Substitutions in a nanobody against a gammaproteobacterial ATP-binding protein

The target is an ATP-binding protein from Gammaproteobacteria: MSQVLKLEIDSQLSNTTLVAMAVRGVCAMTTLSPVEINRLELCLVEIVNNAIEHAYENEAGHPVEVCINLDKTMMNISVSDWGQSIPDDVMQNKTEMVVDPEHPEAWLCSGRGLHIVNKLMDQVTYESNQDKNSFIMKKELRH

The starting nanobody, numbered sequentially along its chain, is: DVQLVESGGGLVQPGGSLRLSCAASESISSFNILAWYRQGPGEQRELVAVIYSSRPPTYADSVKGRFTISRDNAKNMVYLLMSNLRPEDTAVYYCNRRRVRPWGQGTQVTVSS

This is the structural model for those sequences.
Amino acid sequence: MSQVLKLEIDSQLSNTTLVAMAVRGVCAMTTLSPVEINRLELCLVEIVNNAIEHAYENEAGHPVEVCINLDKTMMNISVSDWGQSIPDDVMQNKTEMVVDPEHPEAWLCSGRGLHIVNKLMDQVTYESNQDKNSFIMKKELRH
Amino acid sequence: DVQLVESGGGLVQPGGSLRLSCAASESISSFNILAWYRQGPGEQRELVAVIYSSRPPTYADSVKGRFTISRDNAKNMVYLLMSNLRPEDTAVYYCNRRRVRPWGQGTQVTVSS
Repeated sequence: MSQVLKLEIDSQLSNTTLVAMAVRGVCAMTTLSPVEINRLELCLVEIVNNAIEHAYENEAGHPVEVCINLDKTMMNISVSDWGQSIPDDVMQNKTEMVVDPEHPEAWLCSGRGLHIVNKLMDQVTYESNQDKNSFIMKKELRH
Repeated sequence: DVQLVESGGGLVQPGGSLRLSCAASESISSFNILAWYRQGPGEQRELVAVIYSSRPPTYADSVKGRFTISRDNAKNMVYLLMSNLRPEDTAVYYCNRRRVRPWGQGTQVTVSS
């Protein structure tokens, strides 16, 4: 039996912390280690910031939806927005990128945060259509 | 580039109504987001209303319950129906996909007795 939690925040970067804390609470119900939880939080922050910074260009007043589907073997987290999609060529350039720590905003322009997310999660997919954009992250749970 | 042209502004008395129109040079059915902005005298441009493809529209708190955004994909039009207008609604109104440059010339709405 899966459990589903849906959260919606306004597109303000200050709300990313709120979502991150809520998701950590859900992670406490799982077998994830503290290290795994911290890494998942990092991924989530990068994805939510992407929606606010890229899809909405830091314009407040737009929805960002976080949906968590939790069962005994998997945690699925999706982050959805209704703004500008990420170009396919940016998504396809996610291998072996040099991350510049002096430019933390670079994730939107280069997909470097996507590279980090791909290293920390079991599966990451991006779905985009004329309706909404979604990042879907999957992490296997061990019992 | 998609060109968006605003029209329908004018002088109106407080409590009146006005419908703004935004004509697109291309089909708007592929756009996830379309919005109305406004800029009052000496103010920064602010978001007024947003229409999405699959969600209810959103509105600035100052216009909730008075303004309605809509779209007609067949006519490539976006509308802003403004009701119960107040002097503080006086502004140049702009239609945009979300702060995409260049902005149109806008349409002036003036609310005064």

Every structure and binding outcome here comes from prediction, and nothing has been measured.

Is S to Y at binder position 53 harmful or helpful to the complex? Very helpful, the prediction says. The starting nanobody has no reliable placement on the target, whereas this candidate settles with Y53, in CDR2, hydrogen bonding to target Q130 and lying against Q130 and D131. The ring probably gives this target loop more surface to rest on than serine can. This candidate becomes the reference, the design on which further substitutions are made.

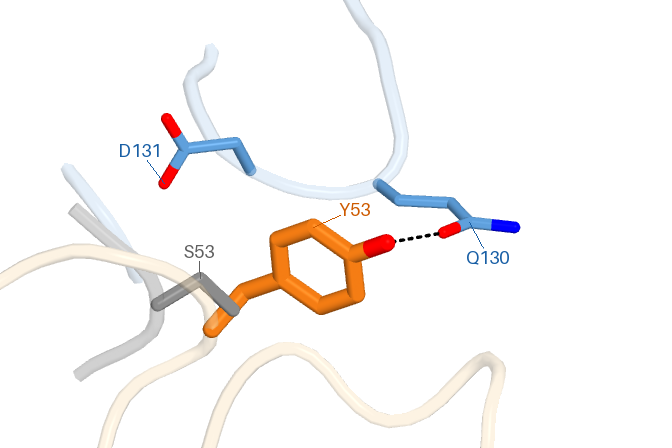
S to Y at position 53 beside target Q130 and D131, with the old side chain gray, the new one orange and target residues blue. Only one of the repeated predictions is pictured each time, with dashes for its possible hydrogen bonds; the text goes by what most predictions agree on, which may be fewer bonds.

Is there any binding benefit from Y to P at position 52, Y to H at 53, R to N at 55 and R to F at 97? None: they are a large predicted liability. In the reference, binder Y52 hydrogen bonds to target H62, binder R55 forms a salt bridge with target E8, and both lean on target P63 and W82. R97, in CDR3, only grazes target Q84. The candidate cannot be placed confidently, plausibly because so much of CDR2 changes at once.

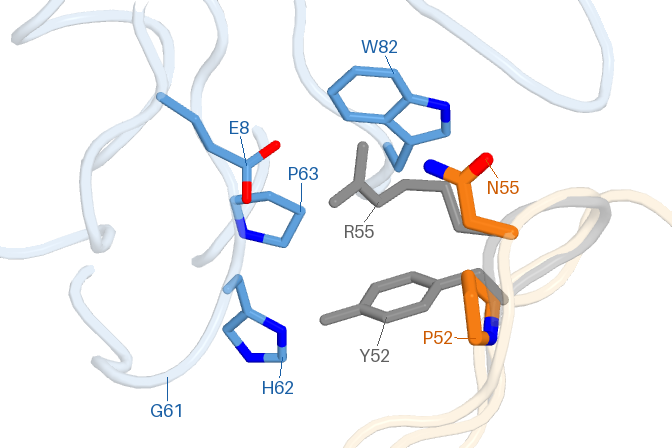
R to N at 55 and Y to P at 52, overlaid on the earlier pose, near target E8, H62, P63 and W82.

Weaker or stronger: the binder with N to K at position 32 and R to H at 55? Much weaker, as modelled. The substitutions replace CDR1's N32, which hydrogen bonds to the backbone of target G83 and Q130, and the arginine paired with target E8. No dependable complex emerges, and either change could be responsible.

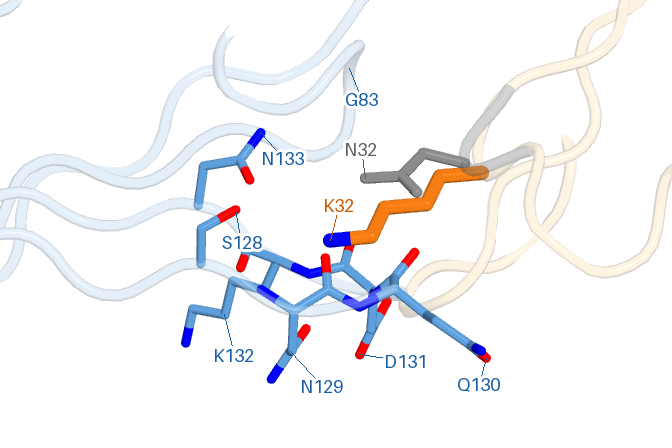
N to K at 32, overlaid on the earlier pose, near target G83 and S128 through N133.

Does R to H at position 55, alone, harm or help? It does great predicted harm, again leaving the placement uncertain. Histidine is shorter than arginine and mostly uncharged, so this reference may depend on the salt bridge to target E8.

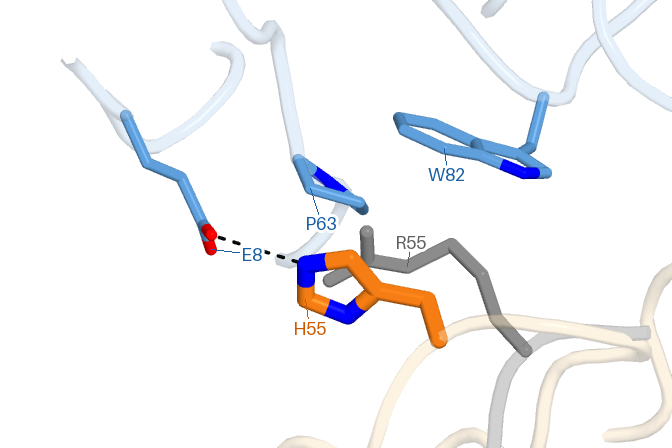
R to H at 55 with target E8, P63 and W82.

Any binding benefit from R to H at position 55 together with R to I at 98? Yes, a predicted benefit. Binder H55 hydrogen bonds to target E8 and stays against P63 and W82. In CDR3, R98 gives up a salt bridge with target E57 and contact with Q84, while I98 nestles against target Y56 and H62. Binder S54 gains hydrogen bonds to target W82 and the D131 backbone, and binder T58 to the target G61 backbone, although binder I33 leaves target H62 and binder V100 leaves target E57.

Only the isoleucine separates this candidate from the previous one, so it accounts for the recovery, perhaps because a nonpolar branch suits those two target rings. Both substitutions enter the reference.

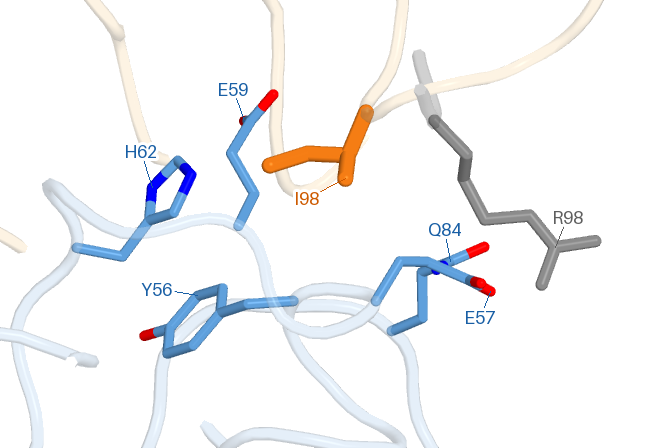
R to I at 98 with target Y56, E57, H62 and Q84.

Is binding weaker or stronger with S to G at position 30, I to G at 33, Y to N at 53 and R to E at 101? Much weaker, by prediction. Binder I33, in CDR1, fits against target Y56, W82 and G83, but glycine merely brushes W82. Binder N53 keeps contact with target D131 and loses Q130. Positions 30 and 101 make little or no contact either way. Lost packing is a likely cause, despite new contacts from binder N32 to target W82 and D131.

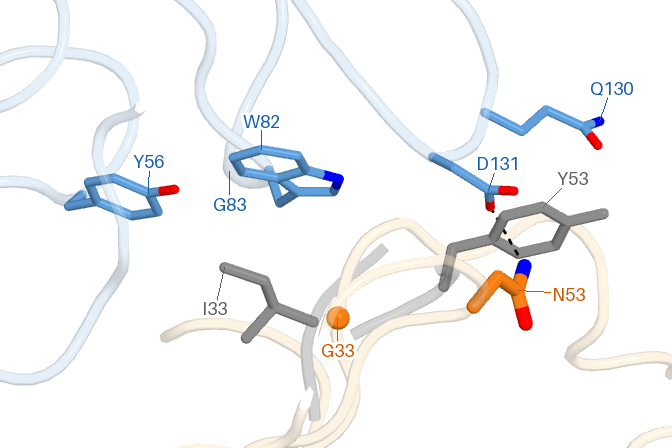
I to G at 33 and Y to N at 53 with target Y56, W82, G83, Q130 and D131.

Are S to G at position 30 and V to R at 100 harmful or helpful? Neither; the computed effect is roughly neutral. Binder position 30 loses a faint contact with target Q130, and neither valine nor arginine at 100, in CDR3, engages the target steadily. Binder S54 loses its bond to the target D131 backbone at no evident cost. The reference stays.

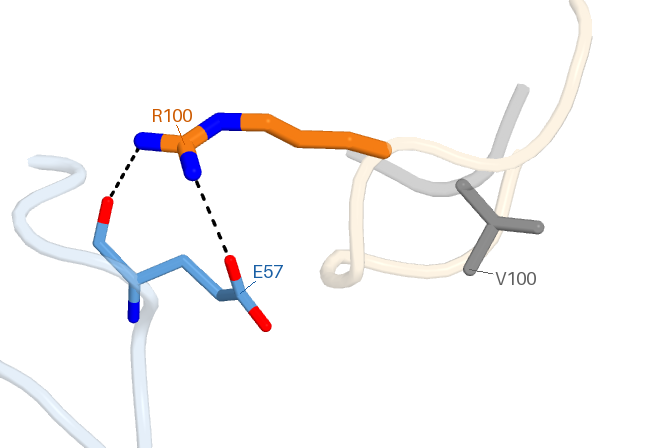
V to R at 100 with target E57.

Does binding gain anything from S to Y at position 29, S to V at 30, Y to L at 52 and Y to I at 53? No, a large loss is predicted, with no settled placement. The two CDR1 serines only skim target Q130, whereas the tyrosines cover target H62, P63, W82, Q130 and D131. Removing their rings and hydroxyls seems the likelier cause, though the four changes cannot be separated.

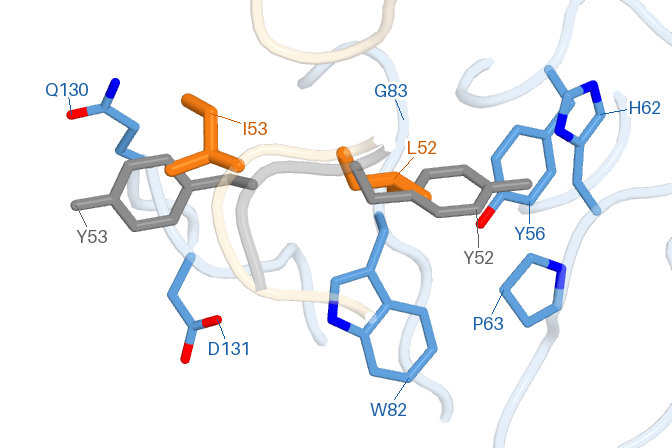
Y to L at 52 and Y to I at 53, overlaid on the earlier pose, near target H62, P63, W82, Q130 and D131.

Weaker or stronger: the binder with V to L at position 50 and Y to L at 53? Weaker, in the model. Either residue at 50, in CDR2, touches target H62. Binder L53 rests on target D131 and bonds to it through its own backbone, but lacks tyrosine's contact with Q130. The binder's framework residue L47 also parts from target E59. These losses may outweigh gains such as binder I33 returning to target H62.

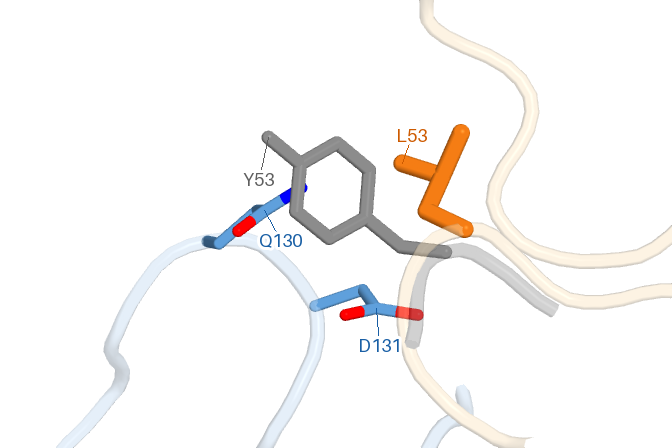
Y to L at 53 with target Q130 and D131.

Do Y to L at position 52 and H to F at 55 harm or help the complex? They harm it greatly in prediction, and its arrangement becomes uncertain. Binder Y52 and H55 hydrogen bond to target H62 and E8, respectively. Neither new side chain can do so, which suggests that nonpolar bulk alone is insufficient here.

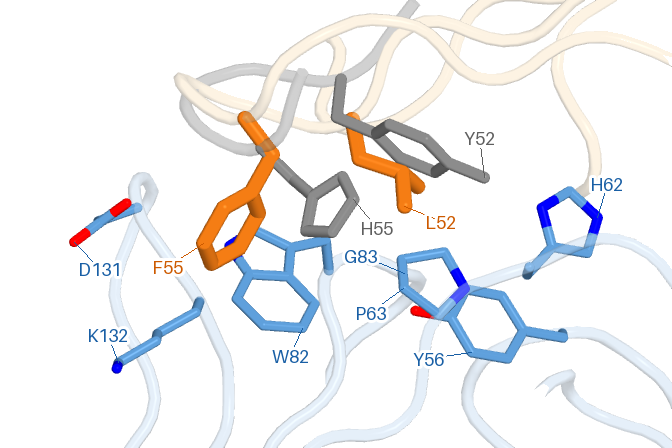
Y to L at 52 and H to F at 55, overlaid on the earlier pose, near target H62, P63 and W82.

Any binding benefit from S to G at position 30 by itself? No benefit and no harm are predicted. Both residues just graze target Q130, so the serine hydroxyl appears dispensable. The reference keeps S30.

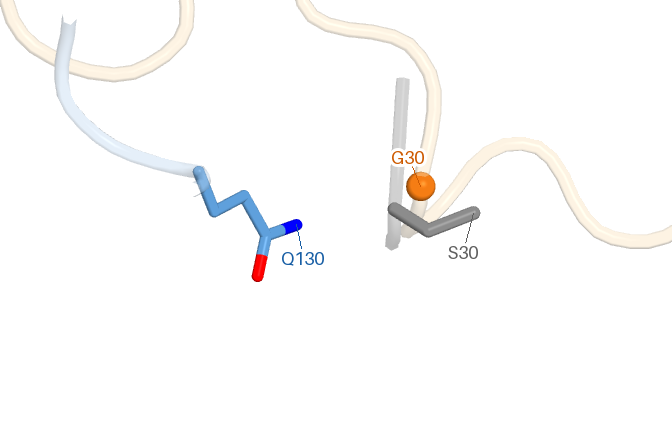
S to G at 30 with target Q130.

Is the binder weaker or stronger with S to M at position 29? Neither, as computed. A glancing contact with target Q130 becomes a hydrogen bond from the binder's backbone, while binder S54 loses its bond to the target D131 backbone. The two may offset each other, and the substitution is not kept.

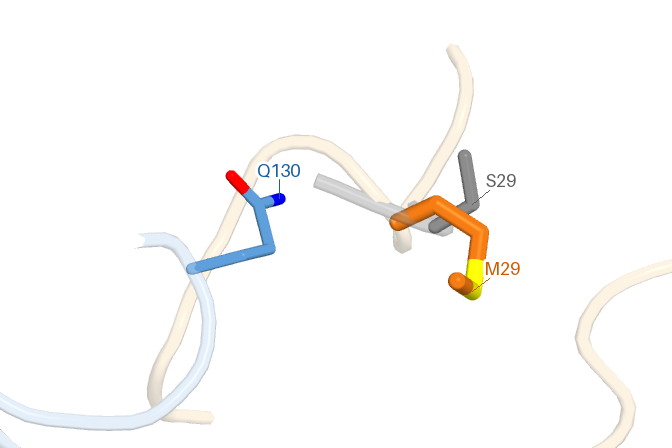
S to M at 29 with target Q130.

Are S to H at position 30 and Y to W at 52 harmful or helpful? Very harmful, according to the prediction, which finds no convincing placement. Tryptophan is aromatic, but it is larger than tyrosine and lacks its hydroxyl, so it may fit poorly among target H62, P63 and W82. A contribution from histidine at the peripheral position 30 cannot be excluded.

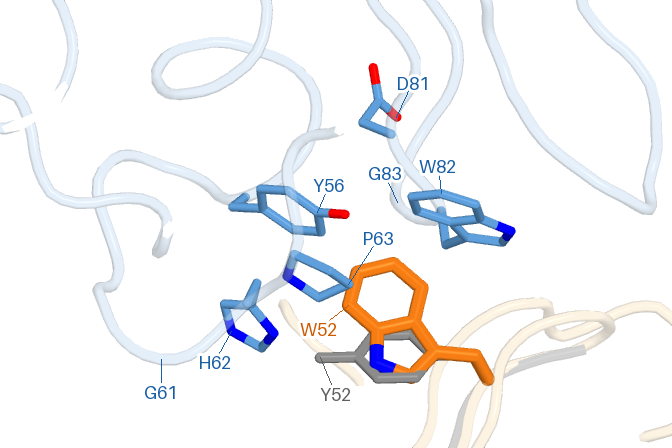
Y to W at 52, overlaid on the earlier pose, near target Y56, H62, P63 and W82.

Is there a binding benefit from S to G at position 29 and R to L at 99? None. The pair is a major predicted liability, and the complex is left undefined. Binder R99, in CDR3, lies against target E59, so leucine removes a positive charge beside an acidic residue. That may be the cause, though glycine could also loosen CDR1.

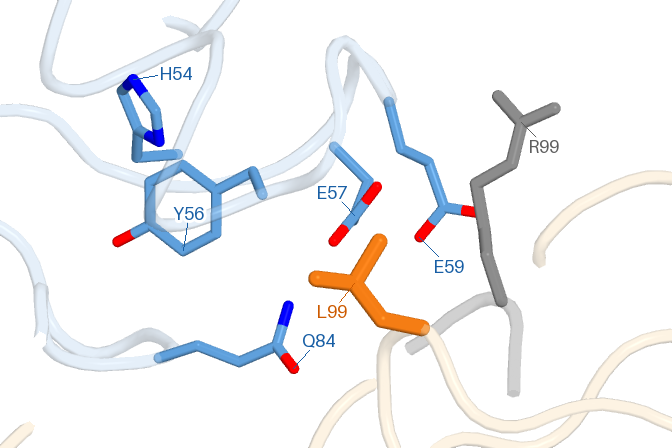
R to L at 99, overlaid on the earlier pose, near target Y56, E57, E59 and Q84.

Weaker or stronger: the binder with N to K at position 32, Y to N at 53, S to G at 54 and V to R at 100? Stronger, by prediction. Where binder N32 bonds to the target G83 backbone, the longer K32 reaches target S85, S128, N133 and the N129 backbone with hydrogen bonds. Binder N53 trades ring packing for a bond to the target Q130 backbone. Binder G54 gives up serine's bonds to target D131 but holds W82 through its own backbone. Binder R100 now hydrogen bonds to target Q84, and binder R99 forms a salt bridge with target E59.

K32, N53 and R100 each appear in earlier candidates that bring no gain, so their value probably depends on their neighbours, and none earns sole credit. All four substitutions are kept.

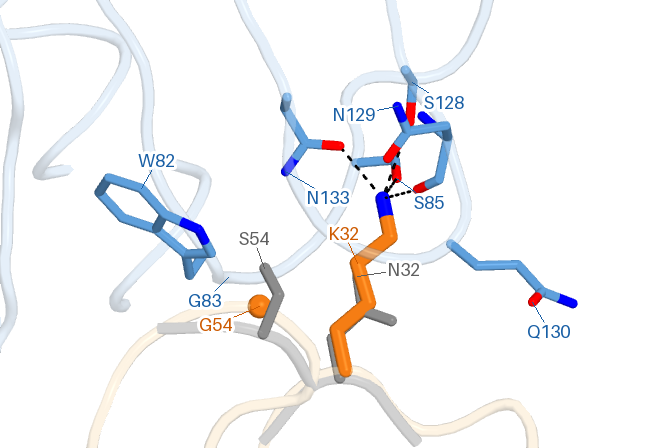
N to K at 32 and S to G at 54 with target W82, S85, S128, N129 and N133.

This last candidate is the best overall, with far better predicted binding than the start: DVQLVESGGGLVQPGGSLRLSCAASESISSFKILAWYRQGPGEQRELVAVIYNGHPPTYADSVKGRFTISRDNAKNMVYLLMSNLRPEDTAVYYCNRIRRRPWGQGTQVTVSS

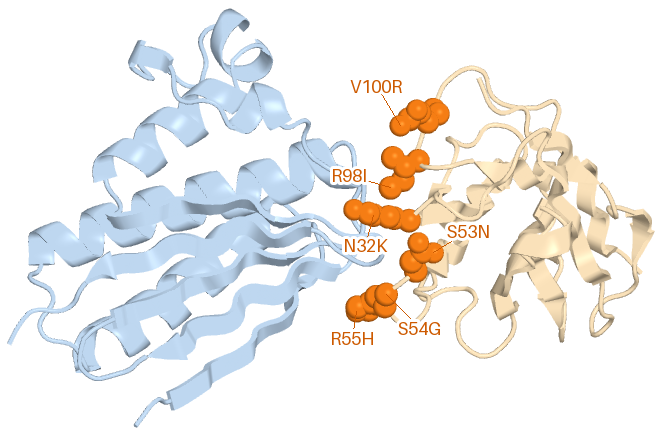
The whole final complex, with the target pale blue, the binder pale orange and side chains that differ from the start as orange spheres.

What does this target want from a binder? The predictions favor rings that can also hydrogen bond, binder Y52 and H55, lying over target P63 and W82 while bonding to H62 and E8. They favor nonpolar side chains at binder positions 33, 50 and 98 against target Y56 and H62. Around this core they favor polar partners: binder K32 for target S85, S128 and N133, binder R99 and framework Y37 for target E59, and binder R100 for target Q84. Position 53 does best when it engages target Q130, as tyrosine or as asparagine alongside K32, G54 and R100.

The predictions disfavor H55 without I98. They also disfavor every candidate that replaces Y52, reduces I33 to glycine or swaps R99 for leucine, although each of those changes comes with others. Positions 29 and 30 offer little predicted gain from the substitutions tried.